The target is a TetR/AcrR family transcriptional regulator from Actinomycetes.

Target sequence: MTTSARYYRGESPEQRRAQRRAALLDAALDALTSGGWERVTVRGVCAKAKLNDRYFHENFRDRDELLLAVLDEVTAECTRVVVEALEGTSQDVRLRVRAVVEAGIAFLEEDPRRGRLLVESQATEVLRERRSATIRMLATIAADQTRELLGDQAPPAQDAELLGLTLVGGAFEVFTMWIRGDLPVTREHLASFLVALLLTNTDLAAALDRETQALGEVR

Starting nanobody, numbered sequentially along its chain: EVQLVESGGGLVQPGGSLRLSCAASGRRLILLGRAWYRQAPGKGRELVAGIIWFDRILYADSVKGRFTISRDNAKNTLYLQMNSLRPEDTAVYYCAADPGGLSEYTFYNDAGIKYWGQGTLVTVSS

Co-folded model of the target and the binder:
């Protein structure tokens, strides 16, 4: 009965390749905690994933491509968790803002390797442009969510975009500093500050109108 | 909330071509991971093509070189150009989207994908 050992069990070759890819990504994230990206090797990652070296090259040309993929995967998962938390919350703006802030912090806390990746994305040339692109993409998502939350009170699209860039860029910097120990605030203080900052932005349109009017009246 | 509506399915002879469209409403597709899946009679749903995080494009091995995924951001529409069609391509084709983007793992396992279209039937037969 030679066919019984080869009988398909419901997983396609693509599914198995995706599983091996996920194992390589997880092993790479582990390796970052051991000594930074410059010490990550293809052979080391494969050994951690318990995979033959040939399986690395079915997914990645080199370790730099692997590191880019690690950042992408962690960022996509964070975004999904935050958006799901937002959608599962009441229509009260304060509760939605709190849910977003708490989900983001909890995401970093659930797996300390995520914070280390955030730090590496600032320091490592390979990841620098991808970090910037990540901030821009998340800012666009944040602007879309702000318009949904605020309805008629939302700032014009251009200003919502600027706000998103400011808040997401600032959050990346603040969390990076906080994880490094360079920002001496408690988790609770940081969370409360971010909630307060986000809630203050509900007044942005009026404040911007006042500033624009004041500028136009200067003689 | 996102609504996805597929169109462009139909009957075609082997070697022929079709172009599927997926019009979205409620949210811009550029902010979402999006993909085409298909389900043949009596089989599970399988990946065809996707545009995932950072506009990375993936294809199932069975369609590489024959199918092309693309998008039109102005029309908020996702496309699948299907060339050199074969009888085994016969399936209901689904448009899918996820607000947090599609990771490669989620894409192949279709876990956690939030929005699905109704499907459009493609039949490849003499």
């Amino acid at each position: 009965m030679t066919t019984s050992a080869r009988y398909y069990r419901g997983e396609s070759p693509e599914q198995r390749r995706a599983q091996r890819r996920a194992a390589l990504l997880d092993a790479a994230l582990d390796a970052l905690t051991s000594g930074g990206w410059e010490r990550v090797t293809v052979r080391g990652v494969c050994a951690k994933a318990k995979l033959n070296d040939r399986y690395f090259h079915e997914n990645f040309r080199d370790r730099d491509e692997l590191l880019l993929a690690v950042l992408d995967e962690v960022t996509a998962e964070c975004t999904r968790v935050v958006v799901e938390a937002l959608e599962g919350t009441s229509q009260d703006v304060r509760l939605r803002v709190r849910a977003v802030v708490e989900a983001g912090i909890a995401f970093l806390e659930e797996d300390p390797r995520r914070g280390r990746l955030l730090v590496e994305s600032q320091a490592t040339e390979v990841l620098r442009e991808r970090r910037s692109a990540t901030i821009r993409m998340l800012a666009t998502i944040a602007a879309d969510q702000t318009r949904e939350l605020l309805g008629d009170q939302a700032p014009p699209a251009q200003d919502a975009e600027l706000l998103g860039l400011t808040l997401v860029g600032g959050a990346f910097e603040v969390f990076t500093m906080w994880i490094r120990g360079d920002l001496p605030v408690t988790r609770e203080h940081l969370a409360s500050f971010l909630v307060a900052l986000l809630l203050t932005n509900t007044d942005l349109a009026a404040a911007l109108d006042r500033e624009t009017q004041a500028l136009g009246e200067v003689r | 909330e996102v609504q996805l509506v597929e169109s462009g399915g139909g009957l075609v002879q082997p070697g022929g071509s079709l172009r599927l469209s997926c019009a979205a409403s409620g949210r811009r597709l550029i902010l979402l991971g999006r993909a085409w899946y298909r389900q043949a009679p009596g089989k599970g749903r399988e990946l065809v093509a996707g545009i995932i995080w950072f506009d990375r494009i993936l294809y199932a091995d069975s369609v590489k070189g024959r199918f092309t995924i693309s998008r039109d951001n102005a029309k908020n529409t996702l496309y699948l150009q299907m060339n050199s069609l074969r009888p085994e391509d016969t399936a209901v084709y689904y448009c899918a989207a996820d607000p947090g983007g599609l990771s490669e793992y989620t894409f192949y396992n279709d876990a956690g994908i939030k929005y699905w279209g109704q499907g459009t039937l493609v039949t490849v037969s003499s």

All structures and binding effects described here are computed predictions, not experimental measurements.

## Mutant 1: positions 99 and 106

The binder's CDR3 loop takes two mutations, Pro99 to Arg and Thr106 to Arg, and predicted binding moves upward from the start. Arg99 keeps proline's contact with target Val83 and adds a salt bridge to Glu87. Arg106 lies against target Arg80, which threonine only grazed, despite their shared charge. Binder Ile30 also gains contact with target Ile141. Neither mutation can be credited alone, and both enter the working design.

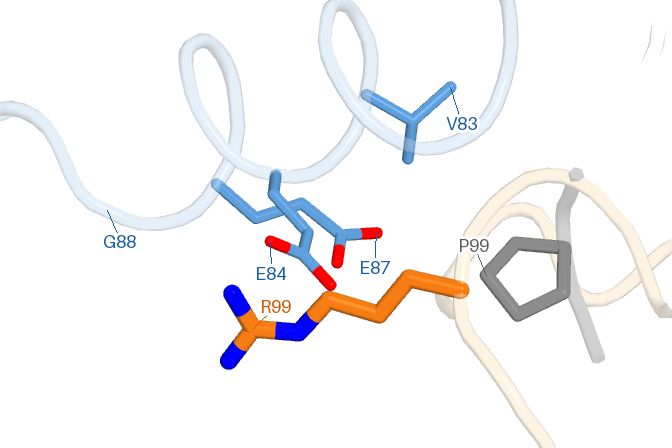
Pro99 to Arg near target Val83 and Glu87, with the old side chain gray, the new one orange and target residues blue. Dashes in these pictures mark polar contacts in a single prediction; the text follows the consensus of the predictions, so the two can differ.

## Mutant 2: position 104

Glu104 to Leu is predicted to make the binder far less potent than the working design. Leucine still rests against target Arg21 and keeps the backbone hydrogen bond to Glu73, but cannot form the salt bridge to Arg21. Aliphatic packing appears to be poor compensation, even with a like-charge pairing near target Glu73 removed.

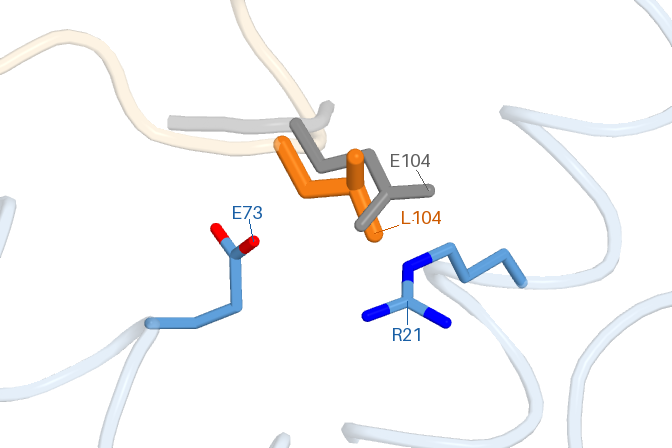
Glu104 to Leu, with target Arg21 and Glu73.

## Mutant 3: positions 99 and 108

When Arg99 to Lys and Tyr108 to His are modeled, the complex is greatly destabilized. Lysine preserves the contacts with target Val83 and Glu87, including the salt bridge. Histidine keeps tyrosine's contacts with target Glu14 and Ala18 and adds Gln15. The contacts therefore do not explain the loss.

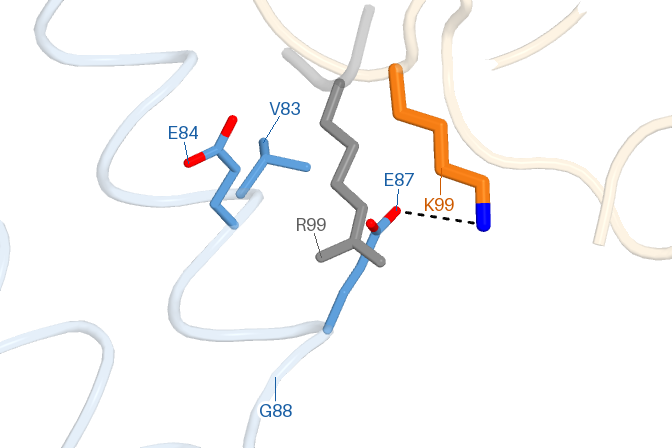
Arg99 to Lys, with target Val83 and Glu87.

## Mutant 4: positions 53 and 106

With Trp53 to Pro and Arg106 to Ser, predicted binding falls sharply. Trp53, in CDR2, spreads across target Asp72, Thr75, Ala76, Thr79 and Met137, whereas proline makes no lasting contact. Serine only brushes target Arg80. Both mutations remove packing against target helices, so either or both could be responsible.

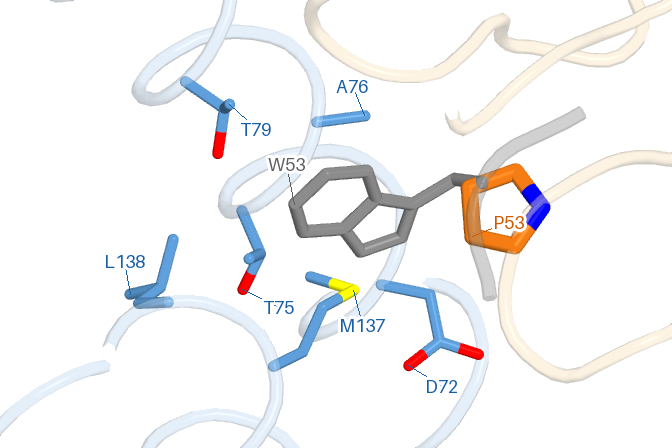
Trp53 to Pro, with target Asp72, Thr75, Ala76, Thr79 and Met137.

## Mutant 5: position 100

Gly100 to Gln is expected to leave the binder less potent. Glutamine presses against target Thr79, Arg80 and Val83, which glycine scarcely reaches. However, binder Ile30, Trp53 and Arg99 lose their packing against target Ile141, Asp72 and Glu87, respectively. The added bulk may push neighboring residues off the surface.

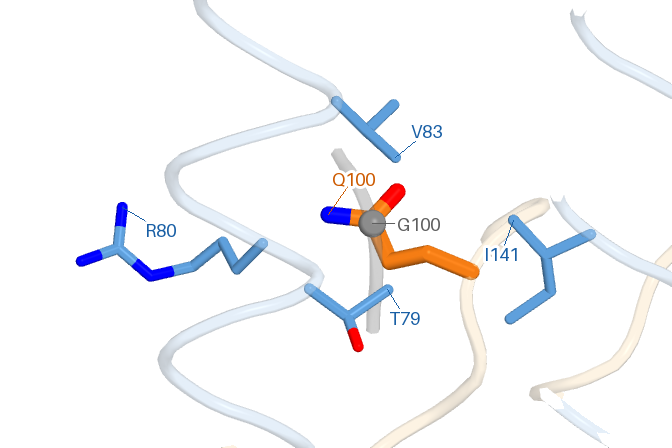
Gly100 to Gln, with target Thr79, Arg80 and Val83.

## Mutant 6: positions 29 and 53

Leu29 to Phe and Trp53 to Phe leave the modeled complex about as stable as before. Position 29, in CDR1, has no persistent target contact with either side chain. Phe53 retains target Thr75, Ala76 and Thr79 but gives up Asp72 and Met137, suggesting that a smaller aromatic ring can cover the core of this patch. Neither mutation is kept.

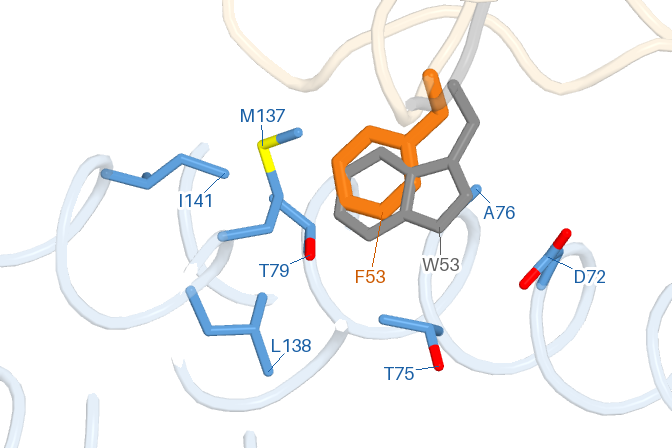
Trp53 to Phe, with target Asp72, Thr75, Ala76, Thr79 and Met137.

## Mutant 7: position 108

Per the model, binding after Tyr108 to Leu moves steeply downward. Tyrosine touches both Glu14 and Ala18 of the target, while leucine reaches only Ala18. Those residues lie about one helical turn apart, and the long aromatic side chain probably suits that stretch better.

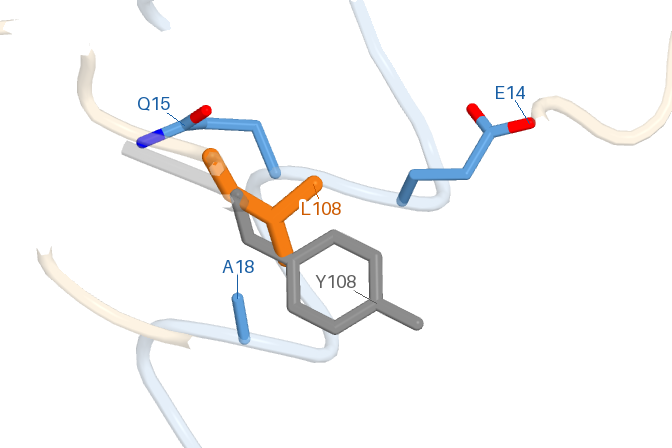
Tyr108 to Leu, with target Glu14, Gln15 and Ala18.

## Mutant 8: position 104

Glu104 to Ile lowers the binder's predicted potency. Like leucine, isoleucine keeps the packing against target Arg21 and the backbone hydrogen bond to Glu73 while forfeiting the salt bridge. The penalty is smaller, but again an aliphatic side chain seems an inadequate replacement.

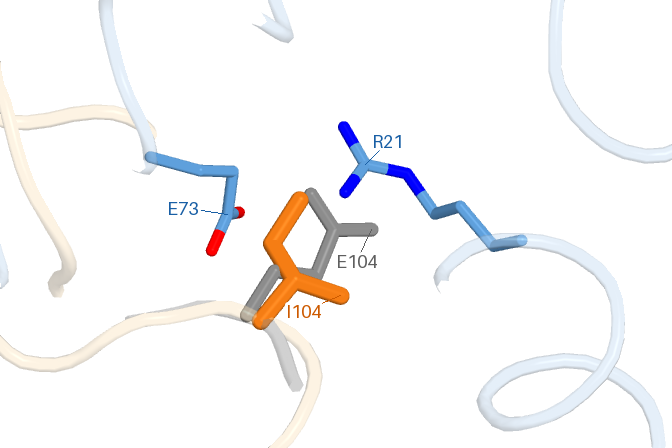
Glu104 to Ile, with target Arg21 and Glu73.

## Mutant 9: position 109

When Asn109 to Tyr is modeled, the stability of the complex is essentially unaffected. Asparagine skims target Gln15, Ala18 and Gln19, whereas tyrosine packs against and hydrogen bonds to Glu11 and Gln15. Meanwhile binder Glu104 loses its backbone hydrogen bond to target Glu73, so gains and losses may cancel. The working design keeps Asn109.

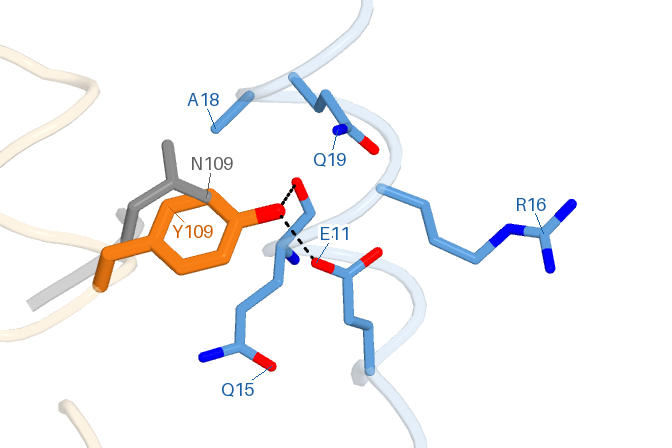
Asn109 to Tyr, with target Glu11, Gln15, Ala18 and Gln19.

## Mutant 10: position 106

After Arg106 to Tyr, computed binding drops far below that of the working design. Arginine lies along target Arg80, but the mutant cannot be placed reliably on the target, so its contacts are unknown. A rigid ring may be a poor substitute for a flexible, charged chain here.

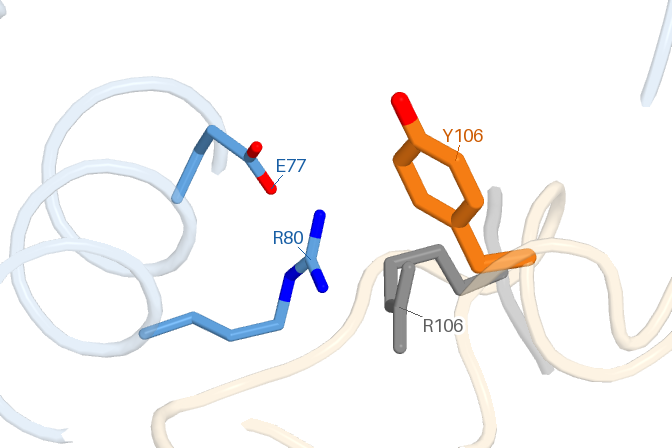
Arg106 to Tyr, with target Glu77 and Arg80.

## Mutant 11: position 104

Glu104 to Arg is predicted to render the binder much less potent. No dependable binding geometry emerges. A plausible cause is charge reversal, which replaces the salt bridge to target Arg21 with two positive groups close together.

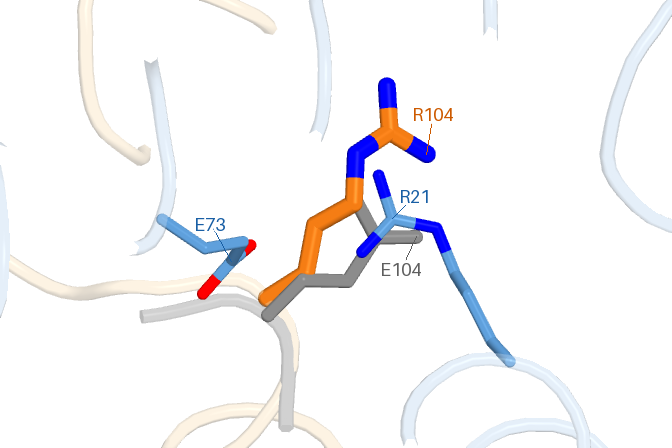
Glu104 to Arg, with target Arg21 and Glu73.

## Mutant 12: positions 54 and 99

Phe54 to Ile with Arg99 to Gln destabilizes the modeled complex. Phe54, in CDR2, covers target Asp72, Arg130, Ala133, Thr134 and Met137, and isoleucine retains only Met137. Gln99 holds target Glu87 by a hydrogen bond in place of the salt bridge. The lost aromatic packing is a likely contributor, although it is not tested alone.

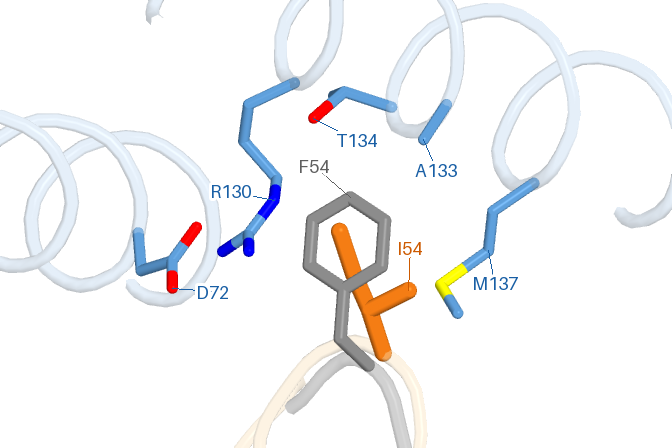
Phe54 to Ile, with target Asp72, Arg130, Ala133, Thr134 and Met137.

## Mutant 13: positions 100 and 104

With Gly100 to Val and Glu104 to Gln, predicted binding declines steeply. The binder's placement is too uncertain to assign contacts. Valine may crowd the surface around target Thr79, Arg80 and Val83, and neutral glutamine cannot form a salt bridge to Arg21, but these effects cannot be separated.

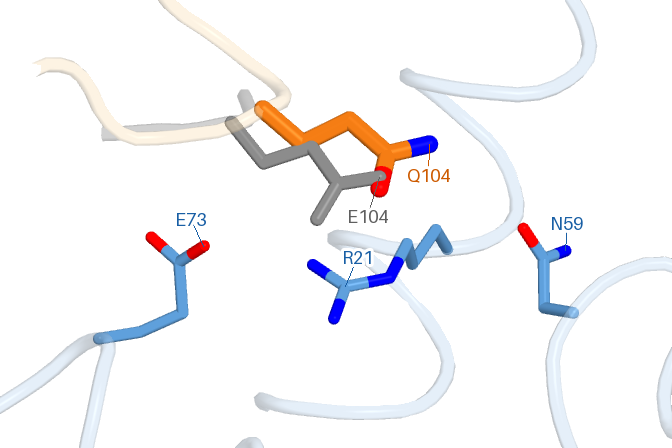
Glu104 to Gln, with target Arg21, Asn59 and Glu73.

## Mutant 14: position 98

Asp98 to Tyr is expected to make the binder more potent. Aspartate only grazes target Arg80, and tyrosine has no stable contact, so the benefit is probably indirect, perhaps through the shape of CDR3. Binder Gly101 gains a backbone hydrogen bond to target Thr79, while binder Trp53 and Tyr105 reach target Ile141 and Gln19, respectively. These gains apparently outweigh the loss of a salt bridge to target Arg17 and a hydrogen bond to Glu73. Tyr98 joins the working design.

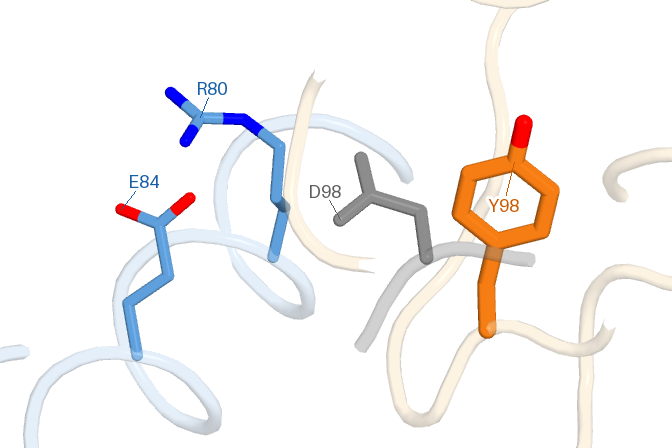
Asp98 to Tyr, with target Arg80 and Glu84.

## Mutant 15: positions 28 and 54

When Arg28 to Asn and Phe54 to Lys are modeled, the complex is strongly destabilized. In CDR1, Asn28 trades a marginal contact with target Glu148 for a hydrogen bond to Gln145. Lys54 loses the ring's packing against target Arg130, Ala133 and Thr134 and brings positive charge near Arg130, making it the likelier cause.

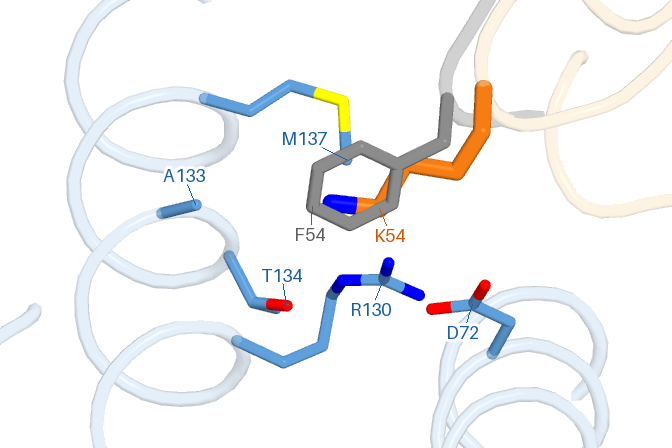
Phe54 to Lys, with target Asp72, Arg130, Ala133, Thr134 and Met137.

## Mutant 16: position 106

Per the model, Arg106 to Gly sends binding sharply downward. In the current working design, Arg106 packs against target Arg80 and forms a salt bridge to Glu77, which may offset the like charges. Glycine can do neither and may loosen the loop, though the mutant yields no trustworthy structure of the complex to confirm this.

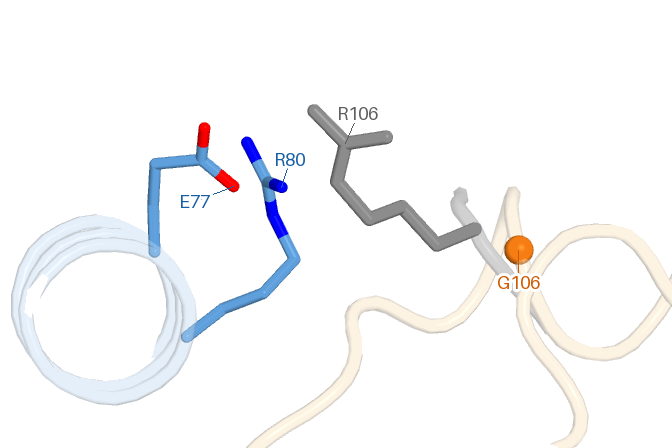
Arg106 to Gly, with target Glu77 and Arg80.

## Mutant 17: positions 99 and 104

Arg99 to Pro with Glu104 to Tyr raises the binder's predicted potency. Proline, the starting residue, gives up the salt bridge to target Glu87 and rests against Glu84. Tyr104 loses the salt bridge to target Arg21 but still packs there, adding contact with Ala18 and a backbone hydrogen bond to Glu73. Neither salt bridge is therefore indispensable. A broad ring may suit target Arg21 better than aliphatic chains do, although tyrosine's contribution is not isolated. Both mutations are kept.

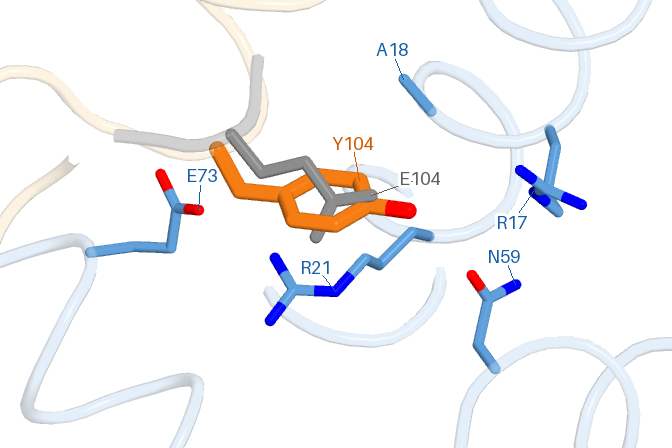
Glu104 to Tyr, with target Ala18, Arg21 and Glu73.

## The resulting design

Mutant 17 ranks highest, with predicted binding far better than at the start. Its net mutations are Asp98 to Tyr, Glu104 to Tyr and Thr106 to Arg.

Final sequence: EVQLVESGGGLVQPGGSLRLSCAASGRRLILLGRAWYRQAPGKGRELVAGIIWFDRILYADSVKGRFTISRDNAKNTLYLQMNSLRPEDTAVYYCAAYPGGLSYYRFYNDAGIKYWGQGTLVTVSS

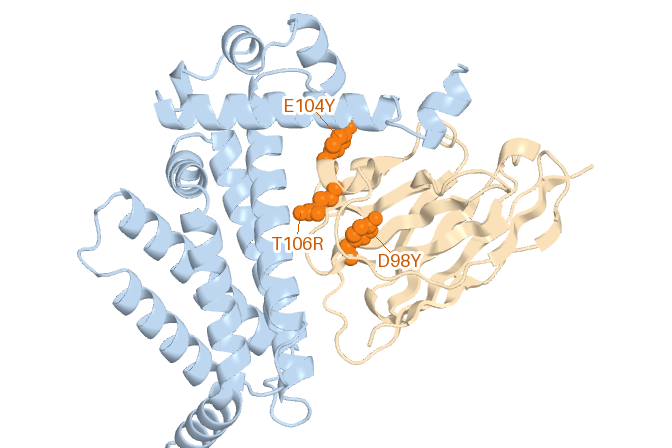
The final complex, with the target pale blue, the binder pale orange and side chains that differ from the start as orange spheres.

The predictions favor a binder whose CDR2 and CDR3 lay aromatic side chains against the target's helices. Binder Trp53 and Phe54 cover the patch around target Ala76 and Met137, with Phe apparently tolerated at 53. Binder Tyr104 and Tyr108 cover target Glu14, Ala18 and Arg21. The binder also does best with Arg at 106, facing target Glu77 and Arg80, and with Gly at 100 and Tyr at 98, which may support the loop's fit. Position 99 accommodates Pro or Arg.

The predictions disfavor aliphatic or positive side chains at binder position 104, added bulk at 100, Tyr or Gly at 106, and Leu at 108. Evidence from double mutants also argues against removing the aromatic ring at 53 or 54.